Target: DUF985 domain-containing protein from Ascomycota, possibly one domain of it: MSWTEKAIEQLGLIPHPEGGYFKETDRATSTISAPASYSQSPPTRNLTTTIFYLLDSRSPKGHFHTNKSPTTHFHHRGRGIYVLIPKDGSRDVIEYEVGQESGRLQWIVTGEYWKASYLPEGEEGCLISEVVAPGFEFDDHEFMSKEELVRLVGEEKAKKYEWLLRKEEQKE
Starting nanobody, numbered sequentially from its first residue: EVQLVESGGGLVQAGESLRLSCAASGSTSNIVFMGWYRQPPGKQREGVAAIWEAGYAMYAESVKGRFAISKANAKNTVYLQMNSLRPEDTAVYYCKVMRGAKKYWGQGTQVTVSS

Structure prediction before any mutation:
């Protein structure tokens, strides 16, 4: 049994709509008013939410998405690649490795970016935790369309990254 | 496009049960999320329960242990079993579906719980 199979079983991970596997581990009962730019359904947010998140060989991609709240990520095991695209088109695509070897053990992605991730070739898995503050609500979440990818990075570069869109979004 | 039809609402007494259904039709391939929201009288719409394509269910704290969400993939239908109903559960209940990057809402079904 691989370490990723053990992790799925021991942590109770299930497939995530973004790709990979997750389990919500906490949802703080304290709340704040949702910031004006967030969905107002609901009108509040839990103070924090936390998950485990895993990529493995069977589900090696976290597809492009965005969330309103900043997400702080904490590395546990393995290696992964993160791909960020600024929503305002101000800069080119940002890519970086996470894990013990790169030394990137914590990283933050805000609602200013589209985010995807994937396993490098030959890697068995990448296990992390995520803290979302203000806490996660699905109405703050959005999958990236191909049209938005093309708009932000242009037709030619979009061909390089479209494999990280959900398959429904990859269609012409 | 996706069309959503809710059913199963009605008037019941506190402590009774209702089962809501939401059937999705049209372009229903790749539905990733199905959920129930409610709008109580004079209040904003709030999430009640949701189920993701892999079967993971989420619930508002106020309904945990009383409500159960489920789906029948072959029928593209999501259900909300509402047990031990209380007057504060009175609301218009809306179905929401996410297909890829697109979100769809039903027209709503009224649930009224009398004391």
């Amino acid at each position: 049994m691989s370490w990723t199979e053990k992790a799925i079983e021991q942590l109770g991970l299930i497939p995530h709509p973004e790709g990979g596997y997750f389990k919500e581990t906490d949802r703080a009962t304290s709340t704040i008013s949702a910031p004006a730019s967030y969905s107002q359904s609901p009108p509040t947010r839990n103070l924090t939410t936390t998950i485990f998140y895993l990529l493995d060989s069977r589900s090696p991609k976290g597809h492009f998405h965005t969330n309103k709240s900043p997400t702080t990520h904490f590395h546990h095991r393995g290696r992964g690649i993160y791909v960020l695209i600024p929503k305002d088109g101000s800069r080119d695509v940002i890519e970086y490795e996470v894990g013990q070897e790169s030394g990137r053990l914590q990283w933050i992605v805000t609602g200013e970016y589209w985010k995807a991730s994937y396993l490098p070739e030959g890697e068995e898995g990448c296990l992390i935790s995520e803290v979302v503050a203000p806490g996660f609500e699905f109405d703050d979440h959005e999958f990236m369309s191909k049209e938005e990818l093309v708009r932000l990075v242009g037709e030619e570069k979009a061909k390089k990254y479209e494999w990280l869109l959900r398959k429904e979004e990859q269609k012409e | 496009e996706v069309q959503l039809v809710e059913s199963g609402g009605g008037l019941v007494q506190a402590g009774e049960s209702l089962r809501l259904s939401c059937a999705a039709s049209g372009s229903t391939s790749n539905i990733v999320f199905m959920g129930w929201y409610r709008q109580p009288p004079g209040k904003q719409r709030e999430g009640v329960a949701a189920i993701w394509e892999a079967g993971y269910a989420m619930y508002a704290e106020s309904v945990k242990g009383r409500f159960a969400i489920s789906k029948a993939n072959a029928k593209n239908t999501v259900y909300l079993q509402m047990n031990s109903l209380r007057p504060e559960d009175t609301a218009v209940y809306y179905c929401k579906v996410m297909r890829g990057a697109k979100k769809y809402w039903g027209q709503g079904t009224q649930v009224t719980v009398s004391s």

The structures here are computed models, and every verdict on binding is a prediction resting on how favorable the modelled interface looks, not a measurement.

## Candidate 1: Phe33Leu

The first candidate carried a single mutation in CDR1, Phe33Leu. It was predicted to be neutral against the reference, meaning the best design so far, here the starting nanobody. Phe33 had lain against the target's Phe138, and Leu33 did the same. Tyr37, a framework residue of the binder, also came to rest on Phe138. One greasy side chain had replaced another, which may be why little changed. The reference stayed as it was.

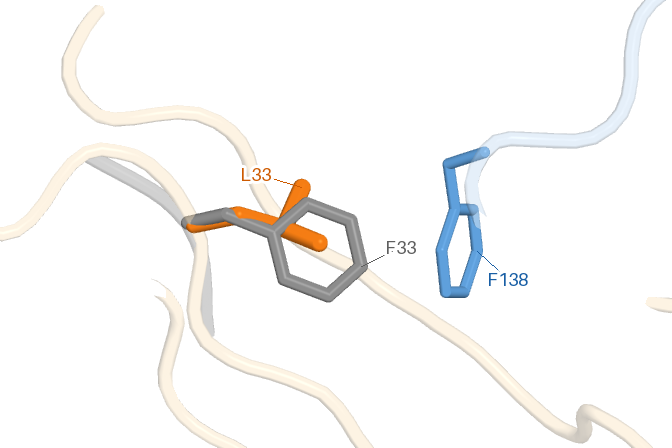
Close-up of Phe33Leu, with the old side chain in gray, the new one in orange and the target's Phe138 in blue. Each close-up shows one of several predicted models, with close polar atoms joined by dashes; the description keeps to bonds found in a majority of the models.

## Candidate 2: Val32Leu, Phe33Gly and Tyr56Met

Two CDR1 mutations, Val32Leu and Phe33Gly, were joined by Tyr56Met in CDR2. Together they were predicted to be deleterious, and the reference was kept. In the reference, Val32 touched the target's Arg166, Phe33 met Phe138, and Tyr56 covered Ile14 and Phe22. The model of the triple mutant was too uncertain for its new contacts to be read, so the contacts do not explain the result, and the blame cannot be divided among the three.

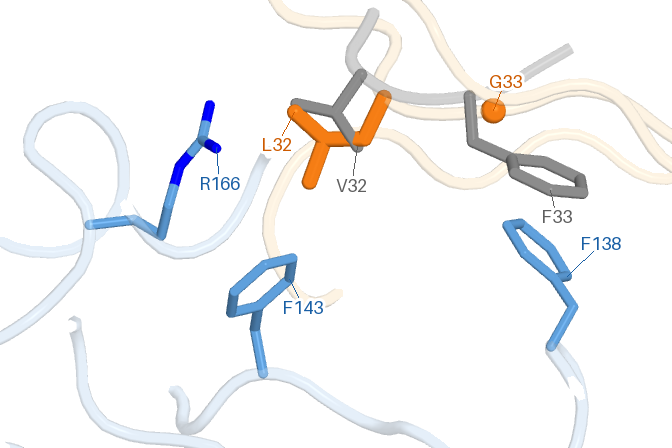
Close-up of Val32Leu and Phe33Gly, with the target's Phe138, Phe143 and Arg166.

## Candidate 3: Phe33Gly

Here Phe33Gly, in CDR1, was tried alone. The mutation was predicted to be beneficial, and the design carrying Gly33 became the new reference. On paper it only lost contacts: Phe33 had rested on the target's Phe138, Gly33 had no lasting partner, and a backbone hydrogen bond from the binder's Arg45 to the target's Ser41 disappeared. The listed contacts therefore do not account for the gain. At most, they suggest that a bulky side chain was not needed at this position.

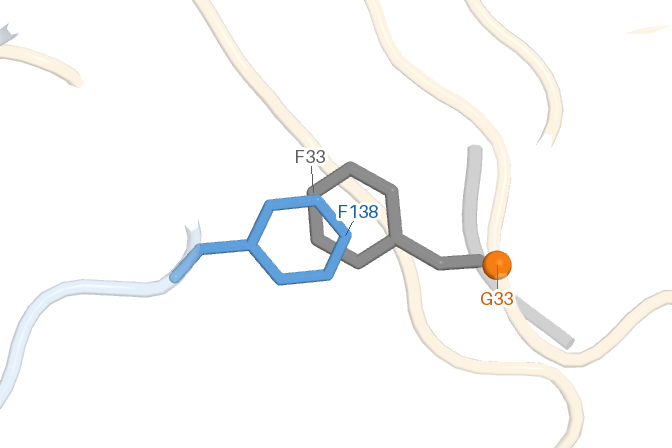
Close-up of Phe33Gly beside the target's Phe138.

## Candidate 4: Thr28Val, Tyr56His and Arg99Leu

This candidate combined Thr28Val in CDR1, Tyr56His in CDR2 and Arg99Leu in CDR3. The set was predicted to be neutral, so the reference did not change. Residue 28 had no steady target contact before or after, and residue 99 only grazed Glu168 in both models. Tyr56 had covered Ile14 and Phe22, while His56 sat against Phe22 and Glu24. Elsewhere, Val32 reached Pro17 and Ala54 reached Ile14, but the salt bridge between the binder's Glu53 and the target's Arg166 was lost. These gains and losses may have roughly cancelled.

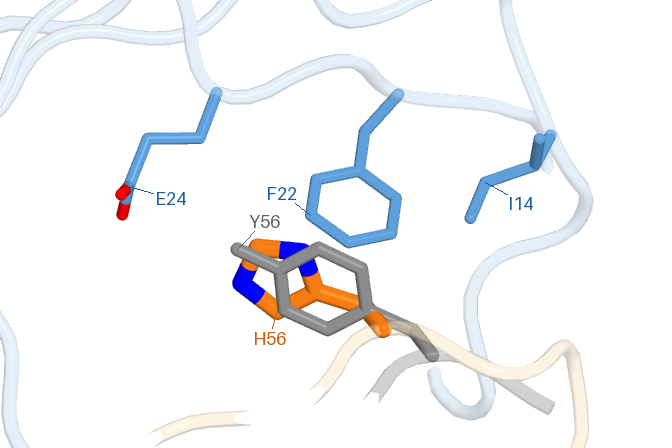
Close-up of Tyr56His, with the target's Ile14, Phe22 and Glu24.

## Candidate 5: Tyr56Asp

Tyr56Asp placed an acid in the middle of CDR2. It was predicted to be strongly deleterious, and the reference stood. Tyr56 had been resting on the target's Ile14 and Phe22, both hydrophobic. Asp56 is smaller and negatively charged, so it was probably a poor substitute on that surface. The new model was too uncertain to show where it went.

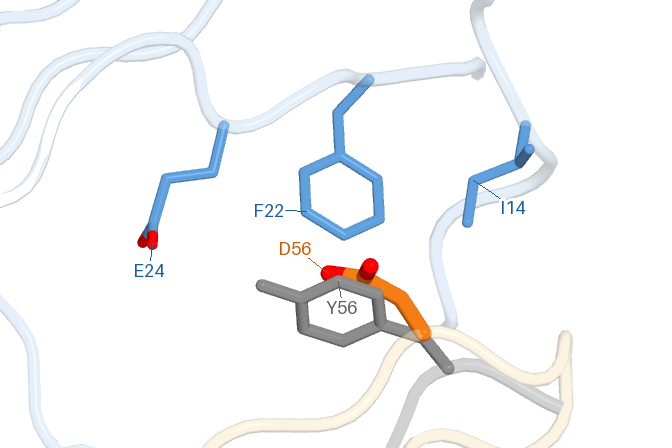
Close-up of Tyr56Asp, with the target's Ile14, Phe22 and Glu24.

## Candidate 6: Thr28Val

Thr28Val, in CDR1, was next tested by itself. The prediction was neutral, and the reference was retained. Neither Thr28 nor Val28 held a steady contact with the target, which fits the small effect. The salt bridge from the binder's Glu53 to Arg166 was missing from the new model, while the binder's Gln44 gained a contact with the target's Gln40.

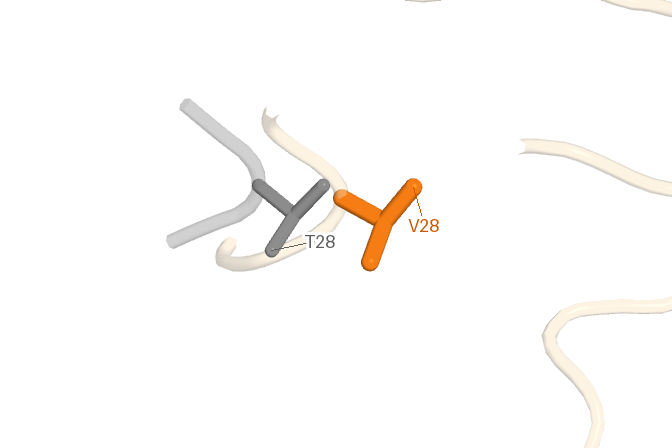
Close-up of Thr28Val, where no target residue is close enough to be drawn.

## Candidate 7: Asn30Gly, Trp52Phe and Gly100Ser

One mutation fell in each CDR: Asn30Gly in the first, Trp52Phe in the second and Gly100Ser in the third. The combination was predicted to be strongly deleterious, leaving the reference in place. Asn30 had touched Glu168, Trp52 had spread over Pro17, Phe136 and Phe138, and Gly100 had made a backbone hydrogen bond to Glu168. No dependable contacts could be read for the replacements, so the harm cannot be assigned to any one of them.

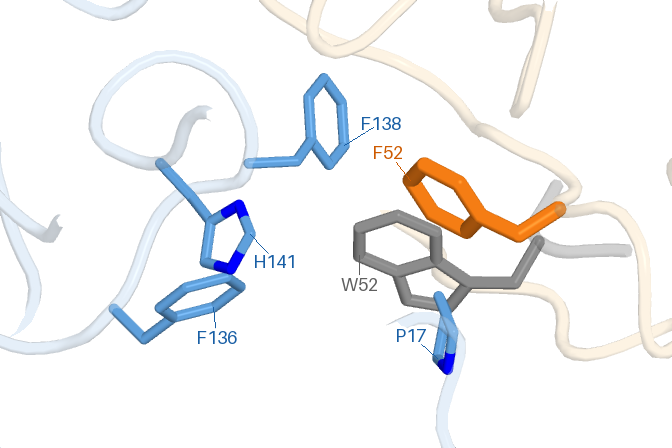
Close-up of Trp52Phe, with the target's Pro17, Phe136, Phe138 and His141.

## Candidate 8: Ser29Phe

Ser29Phe put a large aromatic residue into CDR1. This mutation was predicted to be deleterious, and the reference was unchanged. Ser29 had no steady target contact, and Phe29 managed only a glancing one with Glu168. A charged glutamate offers little to a greasy ring, which may be part of the reason. The binder's Ala101 also lost its contact with Phe143.

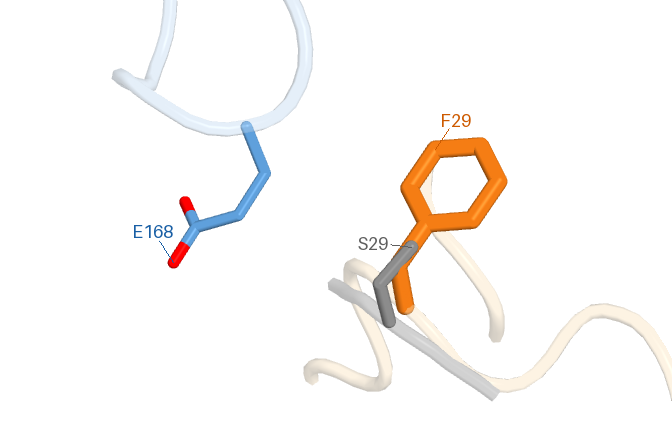
Close-up of Ser29Phe, with the old binder laid onto the new pose and the target's Glu168 shown.

## Candidate 9: Met98Gln

Met98Gln exchanged a greasy CDR3 side chain for a polar one. It was predicted to be strongly beneficial, and Gln98 joined Gly33 in the new reference. Met98 had lain against the target's Phe138, whereas Gln98 only skimmed Phe138 and Phe143. The gains came from neighbors: Asn30 formed a backbone hydrogen bond to Arg166, and Arg99 settled against Glu168, its opposite in charge. Ala101 lost its contact with Phe143. Those neighboring gains may have outweighed the weaker contact at position 98 itself.

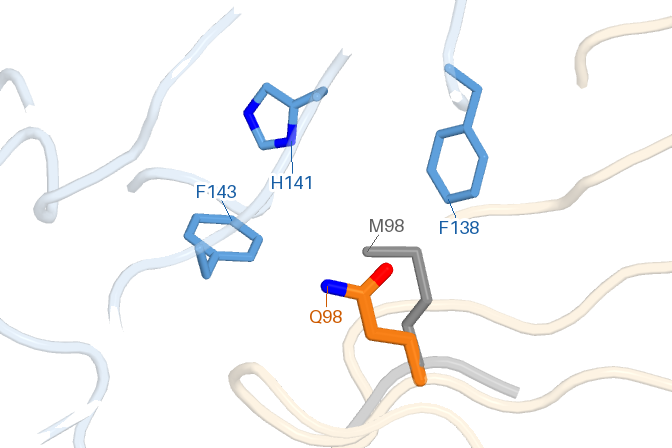
Close-up of Met98Gln, with the target's Phe138, His141 and Phe143.

## Candidate 10: Glu53Ser

In CDR2, Glu53Ser removed a negative charge. The change was predicted to be deleterious, and the reference was kept. Glu53 had formed a salt bridge with the target's Arg166, while Ser53 had no steady partner. Tyr56 gained a hydrogen bond to Glu24 and Met58 a contact with Phe136, yet these did not rescue the prediction. Losing a charge that suited Arg166 is a plausible cause, though the same salt bridge had vanished in earlier neutral candidates.

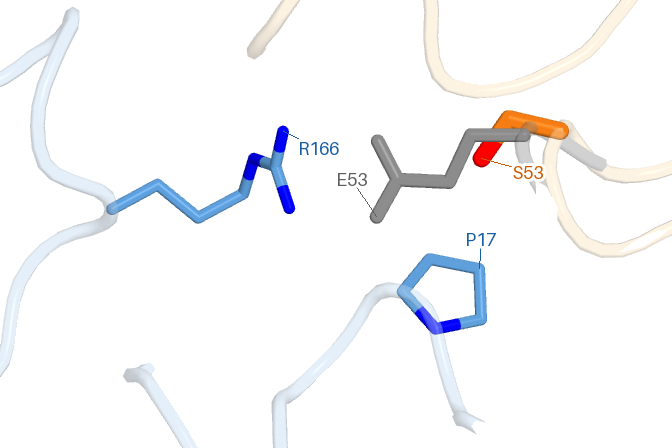
Close-up of Glu53Ser, with the target's Pro17 and Arg166.

## Candidate 11: Ala101Trp

Ala101Trp replaced one of the smallest side chains in CDR3 with the largest. It was predicted to be deleterious, so the reference held. Ala101 had touched Ser145 and made a backbone hydrogen bond to Glu169. Trp101 covered more, meeting Phe143, Met144 and Ser145, but that hydrogen bond was gone. So were the backbone hydrogen bonds of Asn30 to Arg166 and Gly100 to Glu168, along with Val32's contact with Phe143. The bulk of tryptophan may have cost more around it than it gained.

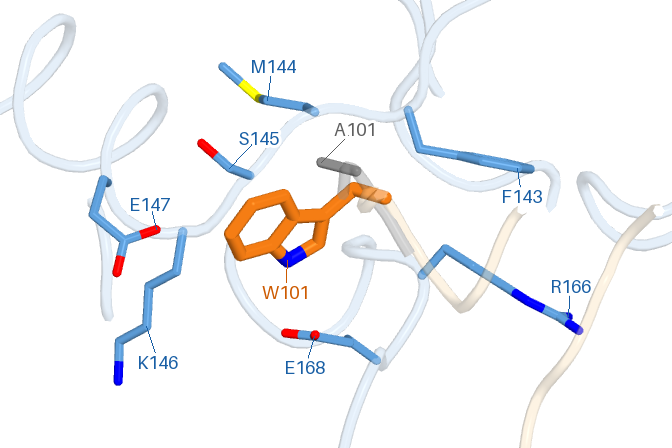
Close-up of Ala101Trp, with the target's Phe143, Met144, Ser145, Lys146, Glu147, Arg166 and Glu168.

## Candidate 12: Ala57Lys, Gln98Met and Arg99Gln

Ala57Lys in CDR2 came with two CDR3 mutations, Gln98Met and Arg99Gln. As a set they were predicted to be strongly deleterious, and the reference survived. Residue 57 had no steady target contact in either form. Met98 regained its place against Phe138, but Gln99 only brushed Glu168, where Arg99 had rested firmly. Asn30's backbone hydrogen bond to Arg166 and Trp52's contact with Phe22 were lost, while Arg45 gained a backbone hydrogen bond to Ser41 and Tyr56 met Glu24. The loss of positive charge near Glu168 may have contributed, but the set cannot be untangled.

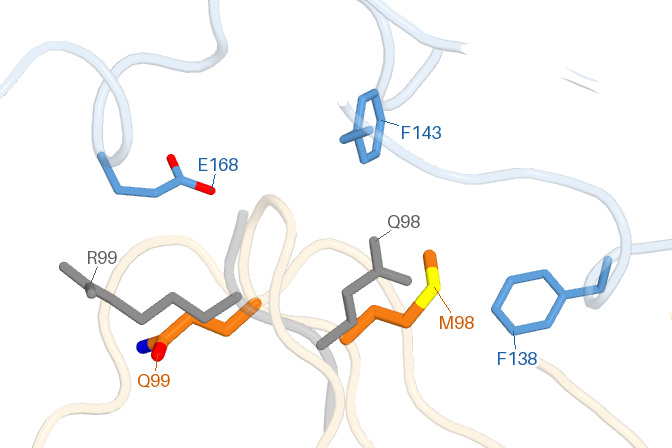
Close-up of Gln98Met and Arg99Gln, with the target's Phe138, Phe143 and Glu168.

## Candidate 13: Trp52Phe

Trp52Phe, in CDR2, was now tried without companions. It was predicted to be neutral, and the reference remained. Trp52 had spanned His16, Pro17, Phe22, Phe136 and Phe138, while the smaller Phe52 kept only Pro17 and Phe138. An aromatic ring still covered part of the hydrophobic patch, which may have been enough in this setting.

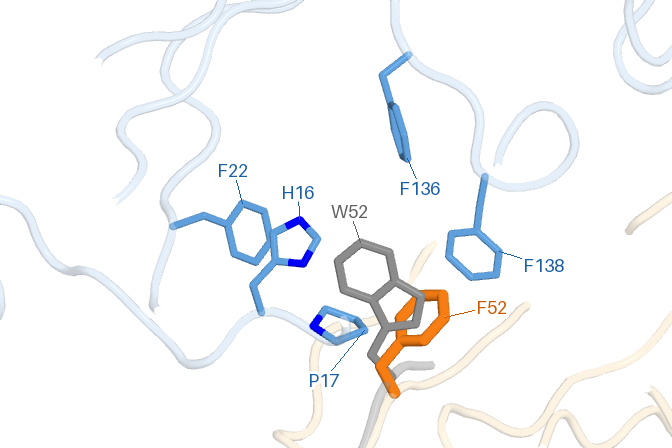
Close-up of Trp52Phe, with the target's His16, Pro17, Phe22, Phe136 and Phe138.

## Candidate 14: Val32Phe, Lys96Ile and Lys103Arg

Val32Phe in CDR1 was combined with Lys96Ile and Lys103Arg in CDR3. The trio was predicted to be beneficial, and all three mutations passed into the new reference. Phe32 kept Val32's contacts with Pro17, Phe143 and Arg166. Lys96 had held a salt bridge with Asp139, and Ile96 had no steady partner. Arg103, replacing a lysine that only grazed His141 and Glu142, formed a salt bridge with Asp139 and a side-chain hydrogen bond to the backbone of Phe138. The positive partner for Asp139 had thus moved rather than disappeared, which may have helped. Tyr56 also gained a hydrogen bond to Glu24, while Glu53 lost its salt bridge with Arg166. No single mutation can claim the credit.

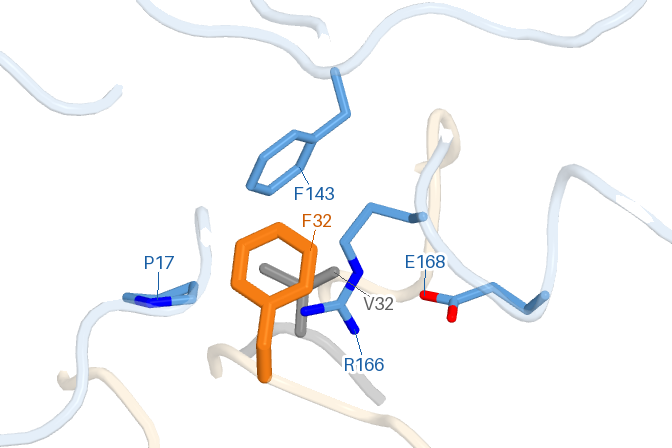
Close-up of Val32Phe, with the target's Pro17, Phe143, Arg166 and Glu168.

## Candidate 15: Trp52Phe

Trp52Phe returned, this time in the newer reference. Here it was predicted to be strongly deleterious, and the reference was not replaced. Trp52 again touched His16, Pro17, Phe22, Phe136 and Phe138, but no reliable contacts could be read for Phe52. The contacts do not explain why a swap that was neutral earlier became so costly; its effect evidently depended on the surrounding sequence.

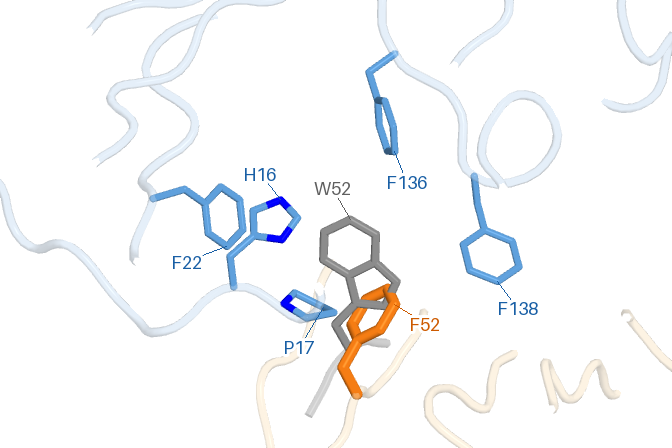
Close-up of Trp52Phe in the newer reference, with the target's His16, Pro17, Phe22, Phe136 and Phe138.

## Candidate 16: Phe32Ile, Arg99Gln and Gly100Trp

Phe32Ile in CDR1 was paired with Arg99Gln and Gly100Trp in CDR3. The three were predicted to be strongly deleterious together, and the reference stayed. Phe32 had touched Pro17, Phe143 and Arg166, Arg99 had rested on Glu168, and Gly100 had made a backbone hydrogen bond to Glu168. The new model was too unsure to show what replaced them, so the cause stays open.

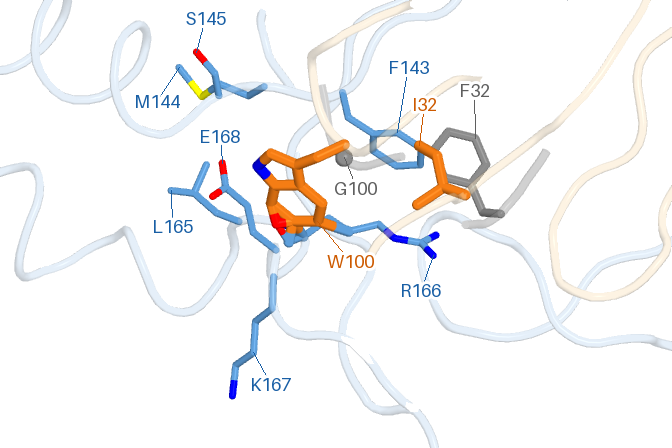
Close-up of Gly100Trp and Phe32Ile, with the target's Phe143, Met144, Ser145, Leu165, Arg166, Lys167 and Glu168.

## Candidate 17: Tyr56His

Tyr56His, in CDR2, was tested alone in the current reference. It was predicted to be deleterious, and the reference was kept. His56 still lay against Phe22, Glu24 and Phe138, but Tyr56's hydrogen bonds to Glu24 and Arg27 were gone. Their loss is a likely reason. In the earlier neutral trio, the tyrosine being replaced had shown no such bonds.

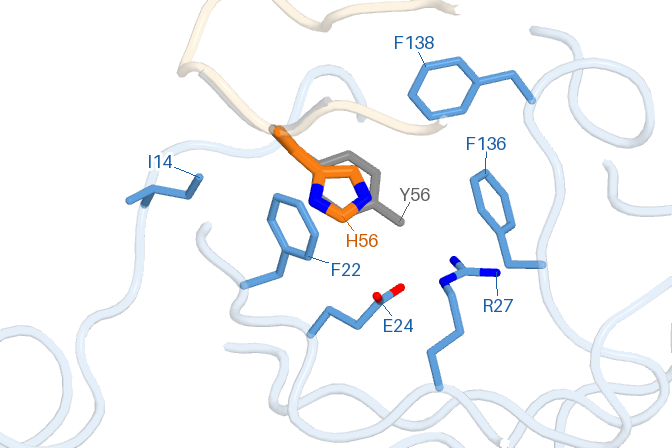
Close-up of Tyr56His, with the target's Ile14, Phe22, Glu24, Arg27, Phe136 and Phe138.

## The final design

The best design was the one from candidate 14, carrying Phe32, Gly33, Ile96, Gln98 and Arg103. It was predicted to bind far better than the starting nanobody.

Final nanobody: EVQLVESGGGLVQAGESLRLSCAASGSTSNIFGMGWYRQPPGKQREGVAAIWEAGYAMYAESVKGRFAISKANAKNTVYLQMNSLRPEDTAVYYCIVQRGAKRYWGQGTQVTVSS

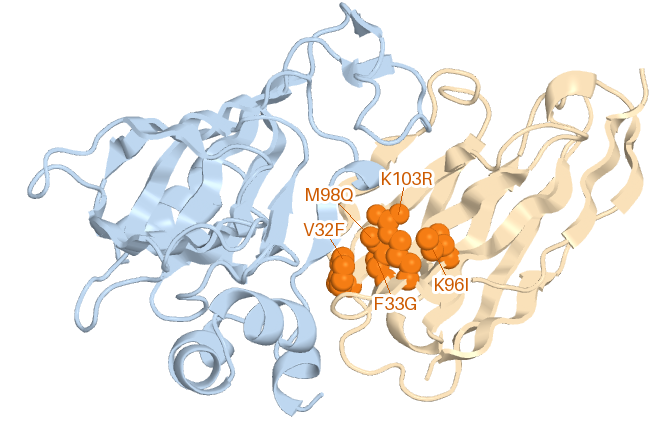
The whole final complex, with the target in pale blue, the binder in pale orange and the side chains that differ from the start as orange spheres.

## What this target wants from a binder

The predictions favor aromatic side chains in CDR2 over the target's hydrophobic patch around Pro17, Phe22 and Phe138. Tryptophan was the safer choice at position 52, since phenylalanine was neutral in one setting and strongly deleterious in another. Position 56 favored tyrosine, which can cover the patch and also hydrogen-bond with Glu24 and Arg27. Aspartate there should be avoided, and histidine was at best neutral.

The target's charges call for opposite partners. Arg103 met Asp139 in the final model, though it arrived with Phe32 and Ile96, so its own share is unknown. Glu53 is worth keeping near Arg166, even though their salt bridge came and went. Arg99 suits Glu168, but its replacements were tried only in combinations, with mixed results.

Along the target's Glu168 and Glu169, the binder's backbone did much of the work, through Gly100 and Ala101. The predictions favor a small residue at 101 and advise against tryptophan there; glycine at 100 looks prudent, though it was never tested alone. Bulk was also unwelcome at 29, where phenylalanine did harm.

More contact was not always better. Glycine at 33 and glutamine at 98 were each favored when tested alone, although both gave up contact with Phe138. Position 28, which never held the target steadily, accepted valine without a clear effect.